Target, a DUF3783 domain-containing protein from Eubacteriales: MREMVLYYNTVQNPNVAKLKGVLVRMGVRIKNITPEQVTQTVGYLAGIEGYPESEIPEVLPVIEEEMLVMRGFTSRRMDELLMNLRKAGVPKIALKAVVTESNCGWSFYHLYEEIREEHKKMSL

Starting antibody Fv, with heavy (H:) and light (L:) chains each numbered sequentially: VH: EVQLVESGGGLVQPGGSLRLSCAASGFTFSDRYIHWVRQAPGKGLEWVGLINTASGKTIYDPKFQDRATISADNSKNTAYLQMNSLRAEDTAVYYCARQRGVALDYWGQGTLVTVSS VL: DIQMTQSPSSLSASVGDRVTITCRASRDVNDFLNWYQQKPGKAPKVLIYYAKRLEEGVPSRFSGSGSGTDYTLTISSLQPEDFATYYCLQYFKRPLTFGQGTKVEIK

Predicted starting complex, target first:
């Protein structure tokens, strides 16, 4: 399966060009996630068959943090990506996840809440 | 500390207008959804509408859309609710609340509007 | 409009009781549902968001469950400070709609 990143960015992030440059150099496909798409399933956003487009709520949930969600990476390729981002001067992205069979059916916002809660627990 | 303070309530005659203010402090105002919610005496909560302070986009309960205007002034960290053609059933405590993620996590104390002849 | 029907409208309970409040939506709200507590003369306070997520600073005796059209707020051991009115709120479709409220009173 081709390597892909679902990337959610906050407004005014100066590191976006550097991050995308690393992804292009590594041959990783980039899917930019917009604020209007955060209620779509991870599987739909990743282009996985069997995950249809979801009805969009009138009042959109707000994601206030950068997110990097990886699909189709081996452990070695994930380490390479993270190393290359660091070398390119991209600050560490706190909210990272891997697409799994169990989270494919979750909305992108649900995934955000899950990884944010896990990150908060590890900070305690 | 996060604070929201409503003002501008009071006694208004039927058919009149009011403009409520929601002064915000303790957080970045210009990248938030701010909601207006009202509660008639002894009754439940009713959503009026919202503004996205970053874009200026507003969304209303359709029953208020032709007589309510929500606005914001980011230089003053203040949101506004203008209502026209007031009726007795508009008598309520009016709250503003900020949205964080999906939660209305901070609310003002409310301002009472009484519509009575 | 999506109608939110809470059950019961009121209840009497003793300190230490397990309290269950339900909220039924007229259509699927896809977990876009919050629970709020309101004490007399005060603004509402969020307890649970996104159906099941506990707001920071809210005691763990509060929990949310359910999906689709049927959602539940549970207080595992009622405390004196929990006597209040509770509201669900759906934010899936405009207009955002609250349930009619459930008043929890001391027995």
């Amino acid at each position: 399966m081709r390597e892909m990143v679902l990337y959610y960015n906050t407004v005014q992030n100066p590191n976006v060009a550097k991050l995308k440059g690393v992804l292009v150099r590594m041959g990783v496909r980039i899917k930019n996630i917009t604020p209007e798409q955060v209620t779509q399933t991870v599987g739909y956003l990743a282009g996985i068959e069997g995950y249809p487009e979801s009805e969009i709520p009138e009042v959109l949930p707000v994601i206030e943090e950068e997110m990097l969600v990886m699909r189709g990476f081996t452990s070695r390729r994930m380490d390479e990506l993270l190393m290359n981002l660091r070398k390119a001067g991209v600050p560490k992205i706190a909210l990272k996840a891997v697409v799994t069979e169990s989270n494919c059916g979750w909305s992108f916002y649900h995934l955000y809440e899950e990884i944010r809660e896990e990150h908060k627990k590890m900070s305690l | 500390e996060v604070q929201l303070v409503e003002s501008g309530g009071g006694l208004v005659q039927p058919g009149g207008s009011l403009r409520l203010s929601c002064a915000a402090s303790g957080f970045t105002f210009s990248d938030r959804y701010i909601h207006w919610v009202r509660q008639a005496p002894g009754k439940g909560l009713e959503w009026v509408g919202l503004i996205n302070t970053a874009s200026g986009k507003t969304i209303y309960d359709p029953k208020f859309q032709d007589r309510a205007t929500i606005s914001a002034d980011n230089s003053k960290n203040t949101a506004y609710l203008q209502m026209n053609s007031l009726r007795a059933e508009d008598t309520a405590v009016y709250y503003c609340a900020r949205q964080r993620g999906v939660a209305l996590d901070y609310w003002g104390q409310g301002t009472l509007v009484t519509v009575s002849s | 409009d999506i109608q939110m029907t809470q059950s019961p409208s009121s209840l009497s309970a003793s300190v230490g009781d397990r309290v269950t409040i339900t909220c039924r939506a007229s259509r699927d709200v896809n977990d876009f549902l919050n629970w709020y507590q309101q004490k007399p003369g005060k603004a509402p306070k969020v307890l649970i968001y996104y159906a099941k997520r506990l707001e920071e600073g809210v005691p763990s005796r509060f929990s949310g469950s359910g999906s689709g059209t049927d959602y539940t707020l549970t207080i595992s051991s009622l405390q004196p400070e929990d006597f209040a009115t509770y509201y669900c709120l759906q934010y899936f479709k405009r207009p955002l709609t609250f349930g009619q409220g459930t008043k929890v009173e001391i027995k």

All structures and binding changes described here were predicted by computation, and none was observed in an experiment.

## Round 1

The form of the binder carrying H:V102T, L:F32Y and L:K93R was predicted to grip the target about as tightly as the starting design, which remained the template.

In CDR-H3, H:Thr102 kept the valine's contacts with target Pro61 and Tyr109, and its backbone formed a hydrogen bond to Tyr109. In CDR-L1, L:Tyr32 still lay against target Thr39 and Pro61 but no longer reached Pro57. In CDR-L3, L:Arg93 preserved the lysine's salt bridge with target Glu55 and added a hydrogen bond to the backbone of Ile56. These conservative changes may have offset one another, or each may have mattered little.

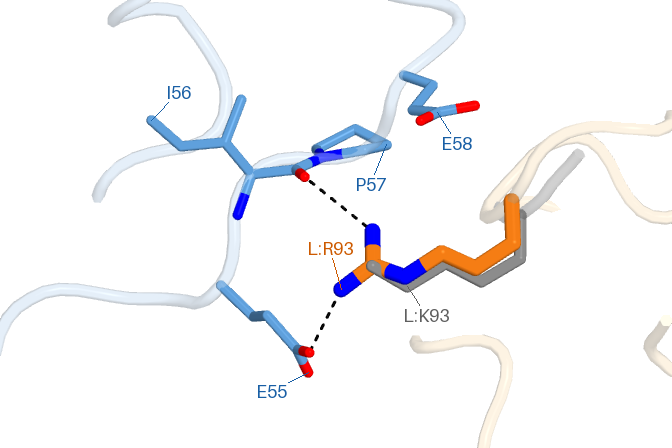
L:K93R beside target Glu55, Ile56, Pro57 and Glu58, with the old side chain in gray, the new one in orange and the target's residues in blue. These views use one predicted model apiece and draw its polar contacts as dashes; the discussion ignores those that don't recur across predictions.

## Round 2

With L:F92Y, the binder was predicted to grip the target worse, and the template was kept.

L:Phe92 in CDR-L3 had rested against target Glu55 and Pro57, with a main-chain hydrogen bond to Glu58. The tyrosine variant could not be placed reliably on the target. Its extra hydroxyl may have lacked room or a polar partner along this loop, though no contacts were available to confirm that.

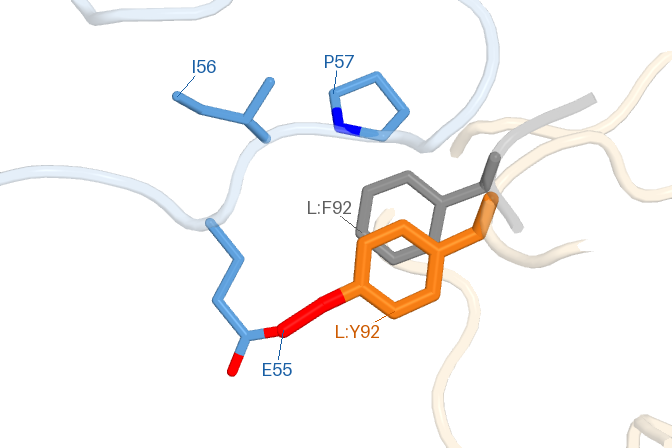
L:F92Y with target Glu55, Ile56 and Pro57.

## Round 3

The modelled complex of the target and the binder bearing L:R53K was likely no different in strength from that of the template, so the substitution was not adopted.

L:Arg53 in CDR-L2 had lain along Glu113 and Glu114 of a target helix and formed a salt bridge with Glu114. Lysine gave up the close packing but paired with both Glu114 and Glu117. Either positive side chain appeared to suit this acidic face.

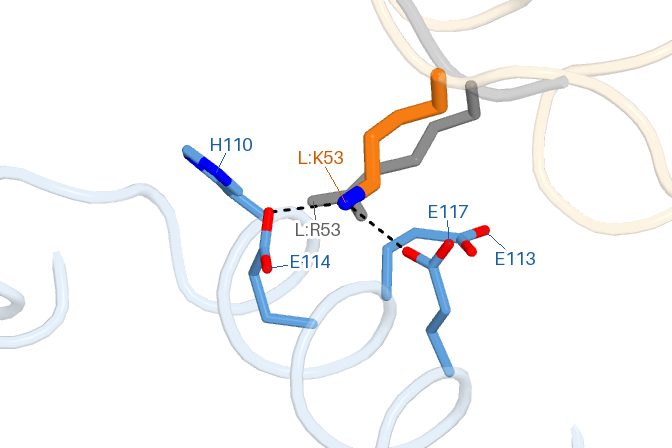
L:R53K near target His110, Glu113, Glu114 and Glu117.

## Round 4

The binder was modified through H:R32S, L:F32V and L:R53S, and its predicted affinity fell sharply. The template stayed as it was.

The arginines had formed salt bridges, H:Arg32 in CDR-H1 with target Glu64 and L:Arg53 with target Glu114, while L:Phe32 had covered target Thr39, Pro57 and Pro61. No trustworthy binding position emerged for the variant. Serine cannot supply the charge and valine has far less surface than an aromatic ring, so all three substitutions were plausible contributors.

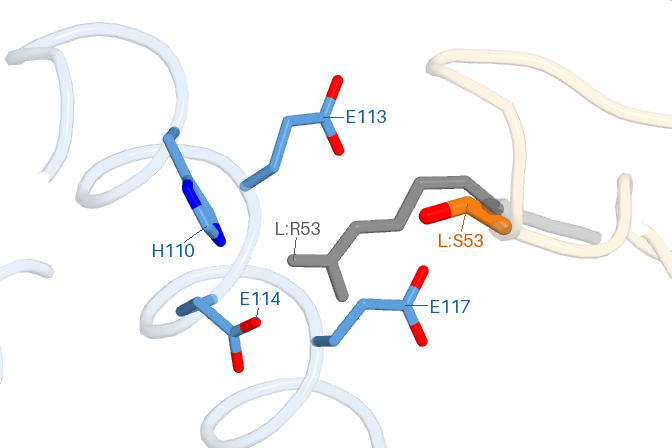
L:R53S, with the variant laid onto the earlier design's pose, near target His110, Glu113, Glu114 and Glu117.

## Round 5

The L:R94H variant lost affinity in the prediction and was set aside.

L:Arg94 in CDR-L3 had leaned against target Glu58 without forming a salt bridge. With histidine, the arrangement of the complex was uncertain. A rigid ring close to the backbone may have fitted less easily than the flexible arginine, but the cause was unresolved.

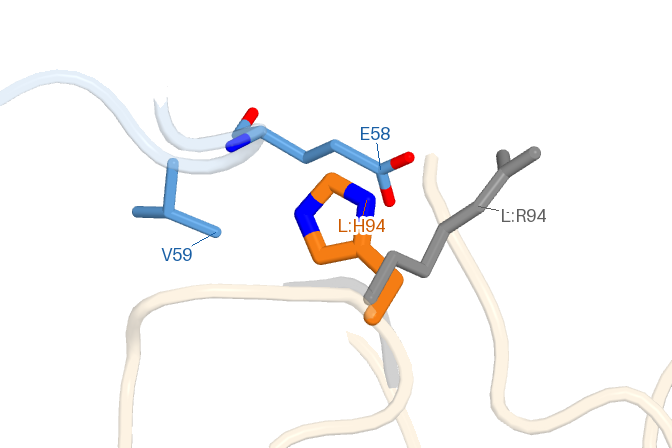
L:R94H beside target Glu58 and Val59.

## Round 6

The form combining H:G101E, L:F92S and L:R94H was predicted to grip the target far less tightly, leaving the template unchanged.

H:Gly101 in CDR-H3 had made a main-chain hydrogen bond with target Val62. The model found no dependable placement for the variant. Glutamate would have brought bulk and negative charge near target Glu113, serine removed the ring that had lain on target Pro57, and L:R94H had already been unfavorable alone. Their shares of the loss could not be separated.

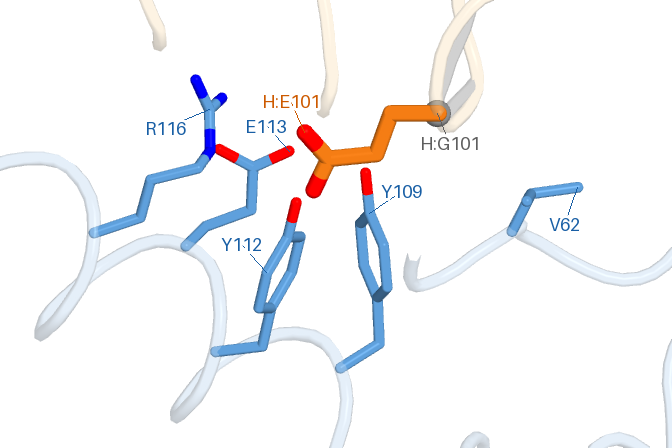
H:G101E, with the variant laid onto the earlier design's pose, among target Val62, Tyr109, Tyr112, Glu113 and Arg116.

## Round 7

With L:L96W, the binder was expected to grip the target far worse, and the template was retained.

L:Leu96 in CDR-L3 had touched target Val59, as had H:Tyr33 and H:Leu50. The tryptophan variant did not settle into a credible complex. Its large indole probably overfilled the space where the two antibody chains met around that valine.

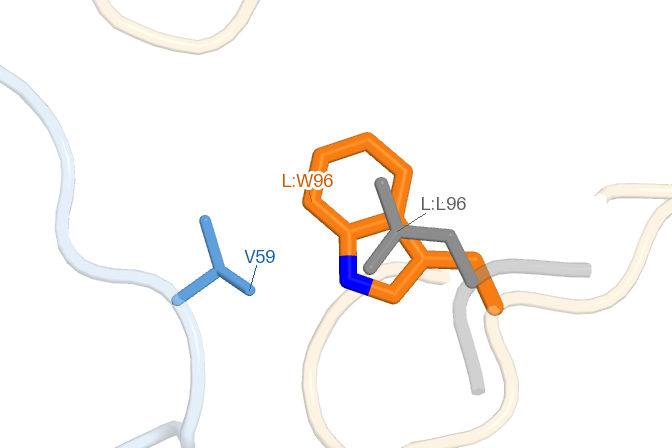
L:L96W next to target Val59.

## Round 8

The complex formed with the binder bearing L:R94V was predicted to be much tighter, and this design became the template.

L:Val94 stayed against target Glu58, as the arginine had, and its backbone now made a hydrogen bond to that residue. Elsewhere, L:Lys93 came into contact with target Glu58, L:Arg53 gained a salt bridge with target Glu117, and the backbone of H:Val102 bonded to target Tyr109. L:Leu96 lost its contact with target Val59. A compact, branched side chain may have let CDR-L3 seat more closely than arginine or histidine allowed. A positive charge at this position seemed unnecessary despite the neighboring glutamate.

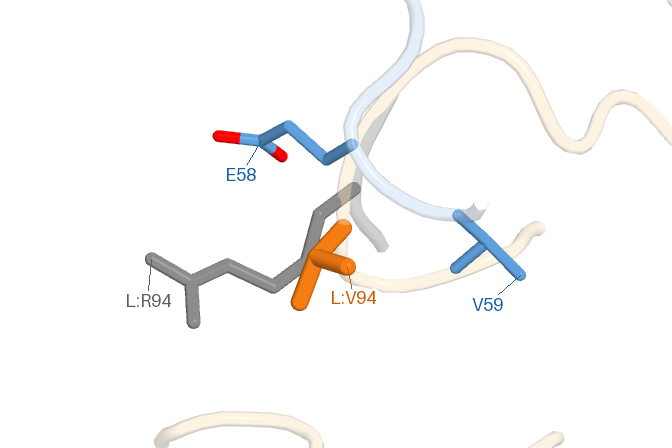
L:R94V beside target Glu58 and Val59.

## Round 9

The binder was altered by H:G101D, and its computed affinity dropped steeply. The L:R94V template was kept.

H:Asp101 formed a salt bridge with target Arg116, but it sat close to the like charge of Glu113 and lost the glycine's main-chain bond with Val62. Hydrogen bonds from H:Gln99 to the target Leu60 backbone, H:Val102 to target Tyr109 and L:Tyr49 to target Glu113 also disappeared. Repulsion and a disturbed CDR-H3 apparently outweighed the new ion pair.

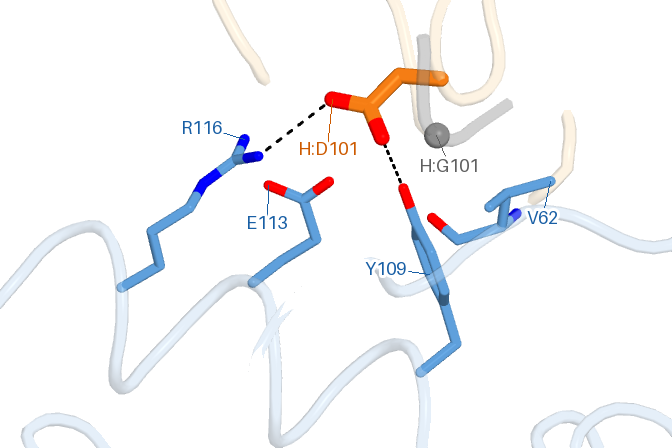
H:G101D among target Val62, Tyr109, Glu113 and Arg116.

## Round 10

The H:G101S variant lost predicted affinity and did not replace the template.

Serine preserved the main-chain bond with target Val62, touched Tyr109, and made hydrogen bonds to Tyr109 and Glu113. However, H:Val102 lost its backbone bond to target Tyr109, and L:Tyr50 in CDR-L2 lost its bond to target Ser107. In this background, the serine's new bonds seemed not to repay the changes around it.

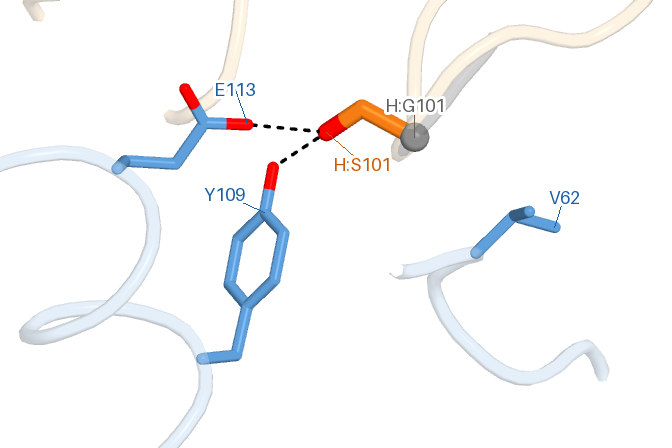
H:G101S with target Val62, Tyr109 and Glu113.

## Round 11

The form carrying H:Y33N, H:G101S and L:V94R was predicted to grip the target much less tightly, so the template stood.

H:Asn33 in CDR-H1 only grazed target Val59, which the tyrosine had pressed against. H:Leu50 also lost contact with that valine, although L:Leu96 regained it. H:Ser101 made the same hydrogen bonds as in round 10, and the same neighboring bonds were lost. Restoring L:Arg94 removed the backbone bond to target Glu58. Given round 8, that reversal probably contributed to the decline, though it was not isolated here.

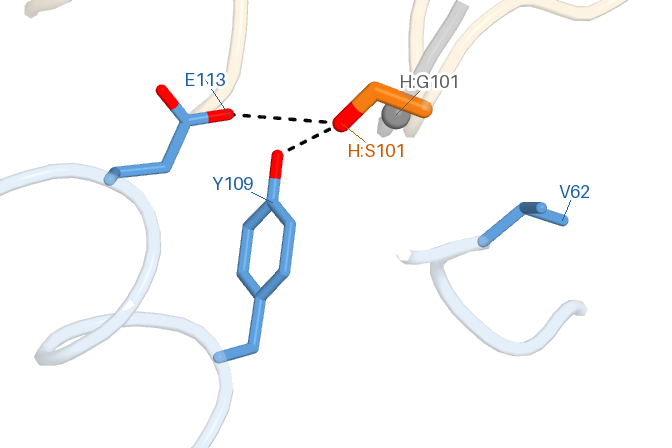
H:G101S in this combination, with target Val62, Tyr109 and Glu113.

## Round 12

With H:Y33N, H:G101S and L:Y91M, the binder was predicted to grip the target better. All three were carried into the new template, alongside L:Val94.

H:Asn33 again only brushed target Val59, while H:Ser101 kept the main-chain bond with target Val62 and bonded to Glu113. L:Met91 in CDR-L3, like the tyrosine before it, made only marginal contact with target Pro57 and Val59. L:Tyr50 switched its hydrogen bond from target Ser107 to His110, and L:Leu96 returned to target Val59. The H:Val102 bond to target Tyr109 and the L:Phe32 contact with target Thr39 were lost.

These contacts did not clearly explain the gain. The design differed from round 11 only in having L:Val94 and L:Met91, so the outcome of the heavy-chain pair depended on what accompanied it. Methionine may have helped the loops settle, but it was never tested alone.

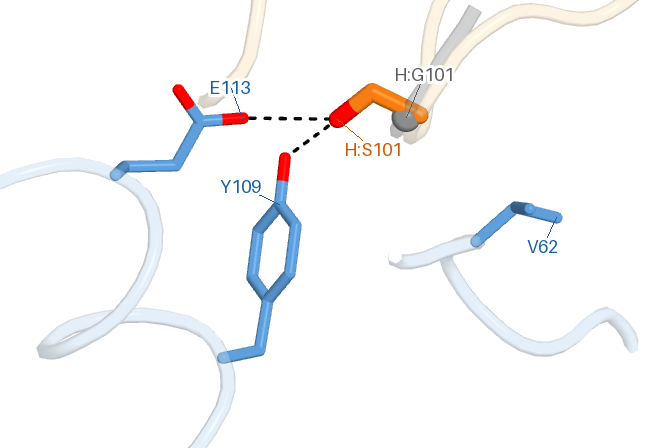
H:G101S as modelled in this design, beside target Val62, Tyr109 and Glu113.

## Round 13

The modelled complex with the binder bearing H:S101L, L:Y50F and L:R53N was likely far looser, and the round 12 template was kept.

H:Leu101 touched target Tyr109 but lost the serine's bonds to Val62 and Glu113. L:Phe50 held neither of the tyrosine's contacts with target Tyr109 and His110, and L:Asn53 made no lasting contact where arginine had paired with target Glu114. L:Phe32 left target Pro61, L:Tyr49 lost a bond to target Arg116, and L:Lys93 traded target Glu55 for Glu58. A new salt bridge from H:Arg100 to target Glu113 did not compensate. Together, the substitutions appeared to strip away polar groups that held the helix.

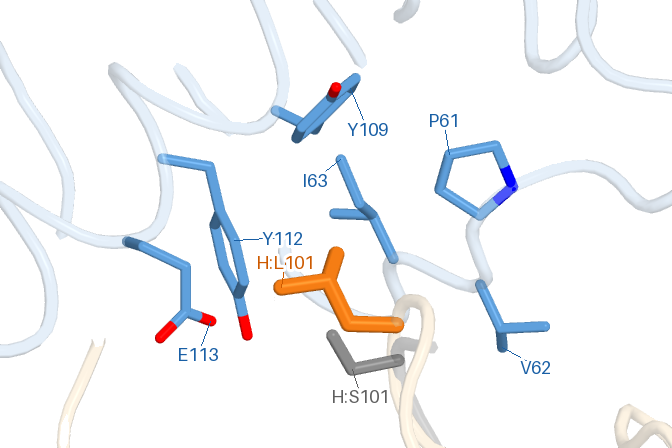
H:S101L among target Pro61, Val62, Ile63, Tyr109, Tyr112 and Glu113.

## Round 14

The binder was changed through H:I59L, L:Y49E and L:Y50M, and its predicted affinity fell markedly. None of the three was kept.

Position H:59 in CDR-H2 stayed peripheral, with leucine just skimming target Glu58 and Val59. The framework residue L:Tyr49 had lain against target Glu113 and hydrogen-bonded to both Glu113 and Arg116, whereas glutamate made no stable contact, perhaps because the acidic helix repelled it. L:Met50 still touched target Tyr109 but lost His110. H:Arg100 again paired with target Glu113, L:Arg53 moved off that residue, and L:Phe32 shifted from target Pro61 to Thr39. Removing the adjacent tyrosines seemed the likeliest cause of the loss.

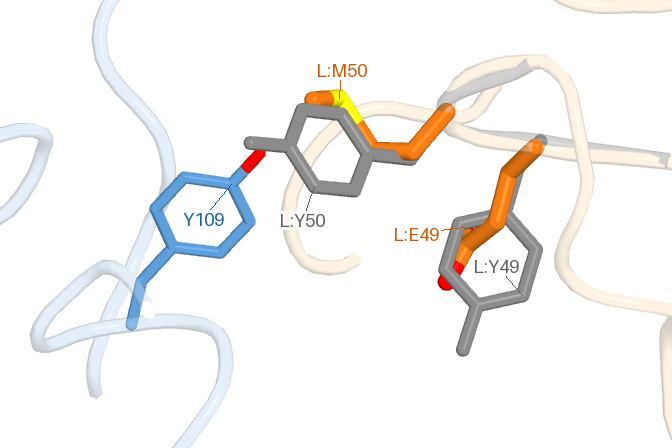
L:Y50M and L:Y49E, with the old binder laid onto the new pose, near target Tyr109.

## Round 15

The variant with H:R32G, L:F32G and L:Y50W lost much of its predicted affinity, and the template was unchanged.

Its position on the target could not be established. The glycines removed the side chains that had paired with target Glu64 and covered target Pro57 and Pro61, and may also have made their loops more flexible. Tryptophan put a larger ring, without the hydroxyl, where L:Tyr50 had met target Tyr109 and His110. Any of these could have contributed.

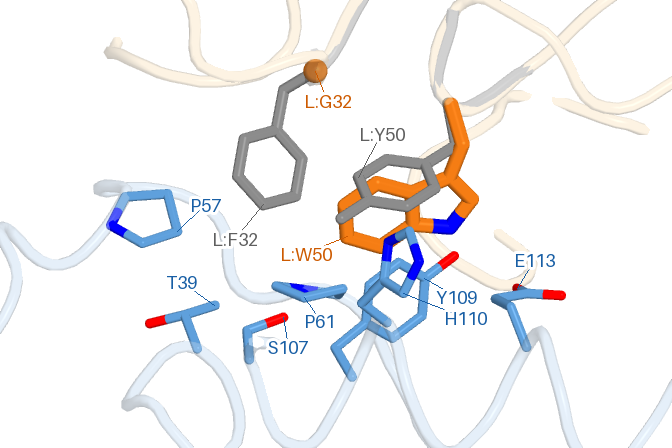
L:Y50W and L:F32G, with the variant laid onto the earlier design's pose, near target Thr39, Pro57, Pro61, Ser107, Tyr109, His110 and Glu113.

## Round 16

The H:V102S form of the binder was predicted to grip the target more tightly, and it became the template.

In the previous template, H:Val102 had simply rested against target Tyr109. Serine kept that contact and hydrogen-bonded to Tyr109 through both its backbone and its side chain. L:Phe32 also reached target Tyr109 and L:Lys93 gained a salt bridge with target Glu58, while L:Tyr50 lost its bond to target His110. A small hydroxyl-bearing residue appeared to suit the tyrosine's polar tip. Threonine had shown only the backbone bond in round 1, in a different background and with other substitutions.

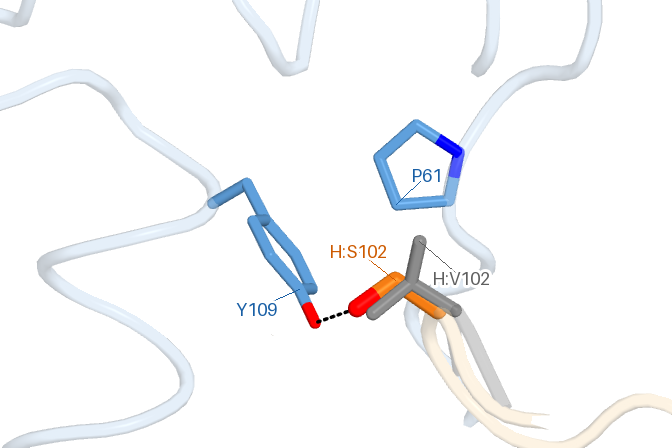
H:V102S beside target Pro61 and Tyr109.

## The final design and what the predictions favored

The round 16 design was the best overall, with a confidently modelled interface and far stronger predicted binding than the start. It carried H:Y33N, H:G101S, H:V102S, L:Y91M and L:R94V.

Final sequence: VH: EVQLVESGGGLVQPGGSLRLSCAASGFTFSDRNIHWVRQAPGKGLEWVGLINTASGKTIYDPKFQDRATISADNSKNTAYLQMNSLRAEDTAVYYCARQRSSALDYWGQGTLVTVSS VL: DIQMTQSPSSLSASVGDRVTITCRASRDVNDFLNWYQQKPGKAPKVLIYYAKRLEEGVPSRFSGSGSGTDYTLTISSLQPEDFATYYCLQMFKVPLTFGQGTKVEIK

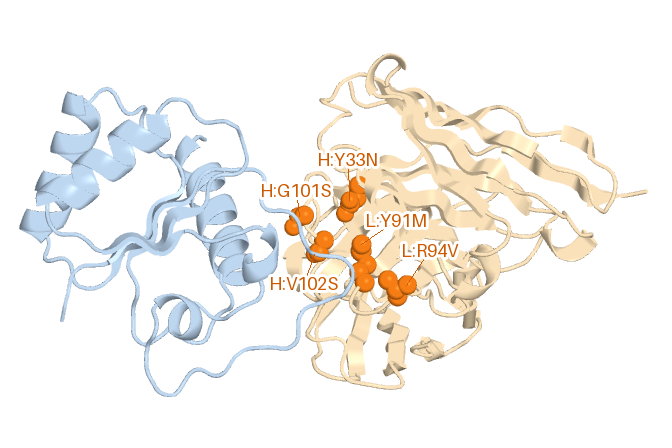
The whole final complex, with the target in pale blue, the binder in pale orange and the side chains that differ from the start as orange spheres.

Along the target loop from Glu55 to Glu64, the predictions favored main-chain hydrogen bonds supported by well-fitted nonpolar side chains. L:Phe92 and the compact L:Val94 held target Glu58, while H:Gln99 and H:Ser101 bonded to the backbone at target Leu60 and Val62. The rings of L:Phe32 and L:Phe92 covered the target's prolines, and H:Leu50 and L:Leu96 met its Val59. Positive side chains matched the loop's glutamates: L:Arg27 with Glu55, L:Lys93 with Glu55 and Glu58, and H:Arg32 with Glu64.

On the target helix from Tyr109 to Lys120, they favored tyrosines at L:49 and L:50, arginine or lysine at L:53 facing Glu114 and Glu117, and serine at H:102 against Tyr109. L:Glu56 paired with target Lys120. Position H:101 appeared to need a small, uncharged residue, with serine improving on glycine only as part of the round 12 combination.

The predictions argued against aspartate at H:101, tyrosine at L:92, histidine or arginine at L:94, and tryptophan at L:96. On evidence from combined substitutions only, they also disfavored glutamate or leucine at H:101, replacing L:Tyr49 or L:Tyr50, shrinking L:Phe32, and removing the positive charge at H:32 or L:53.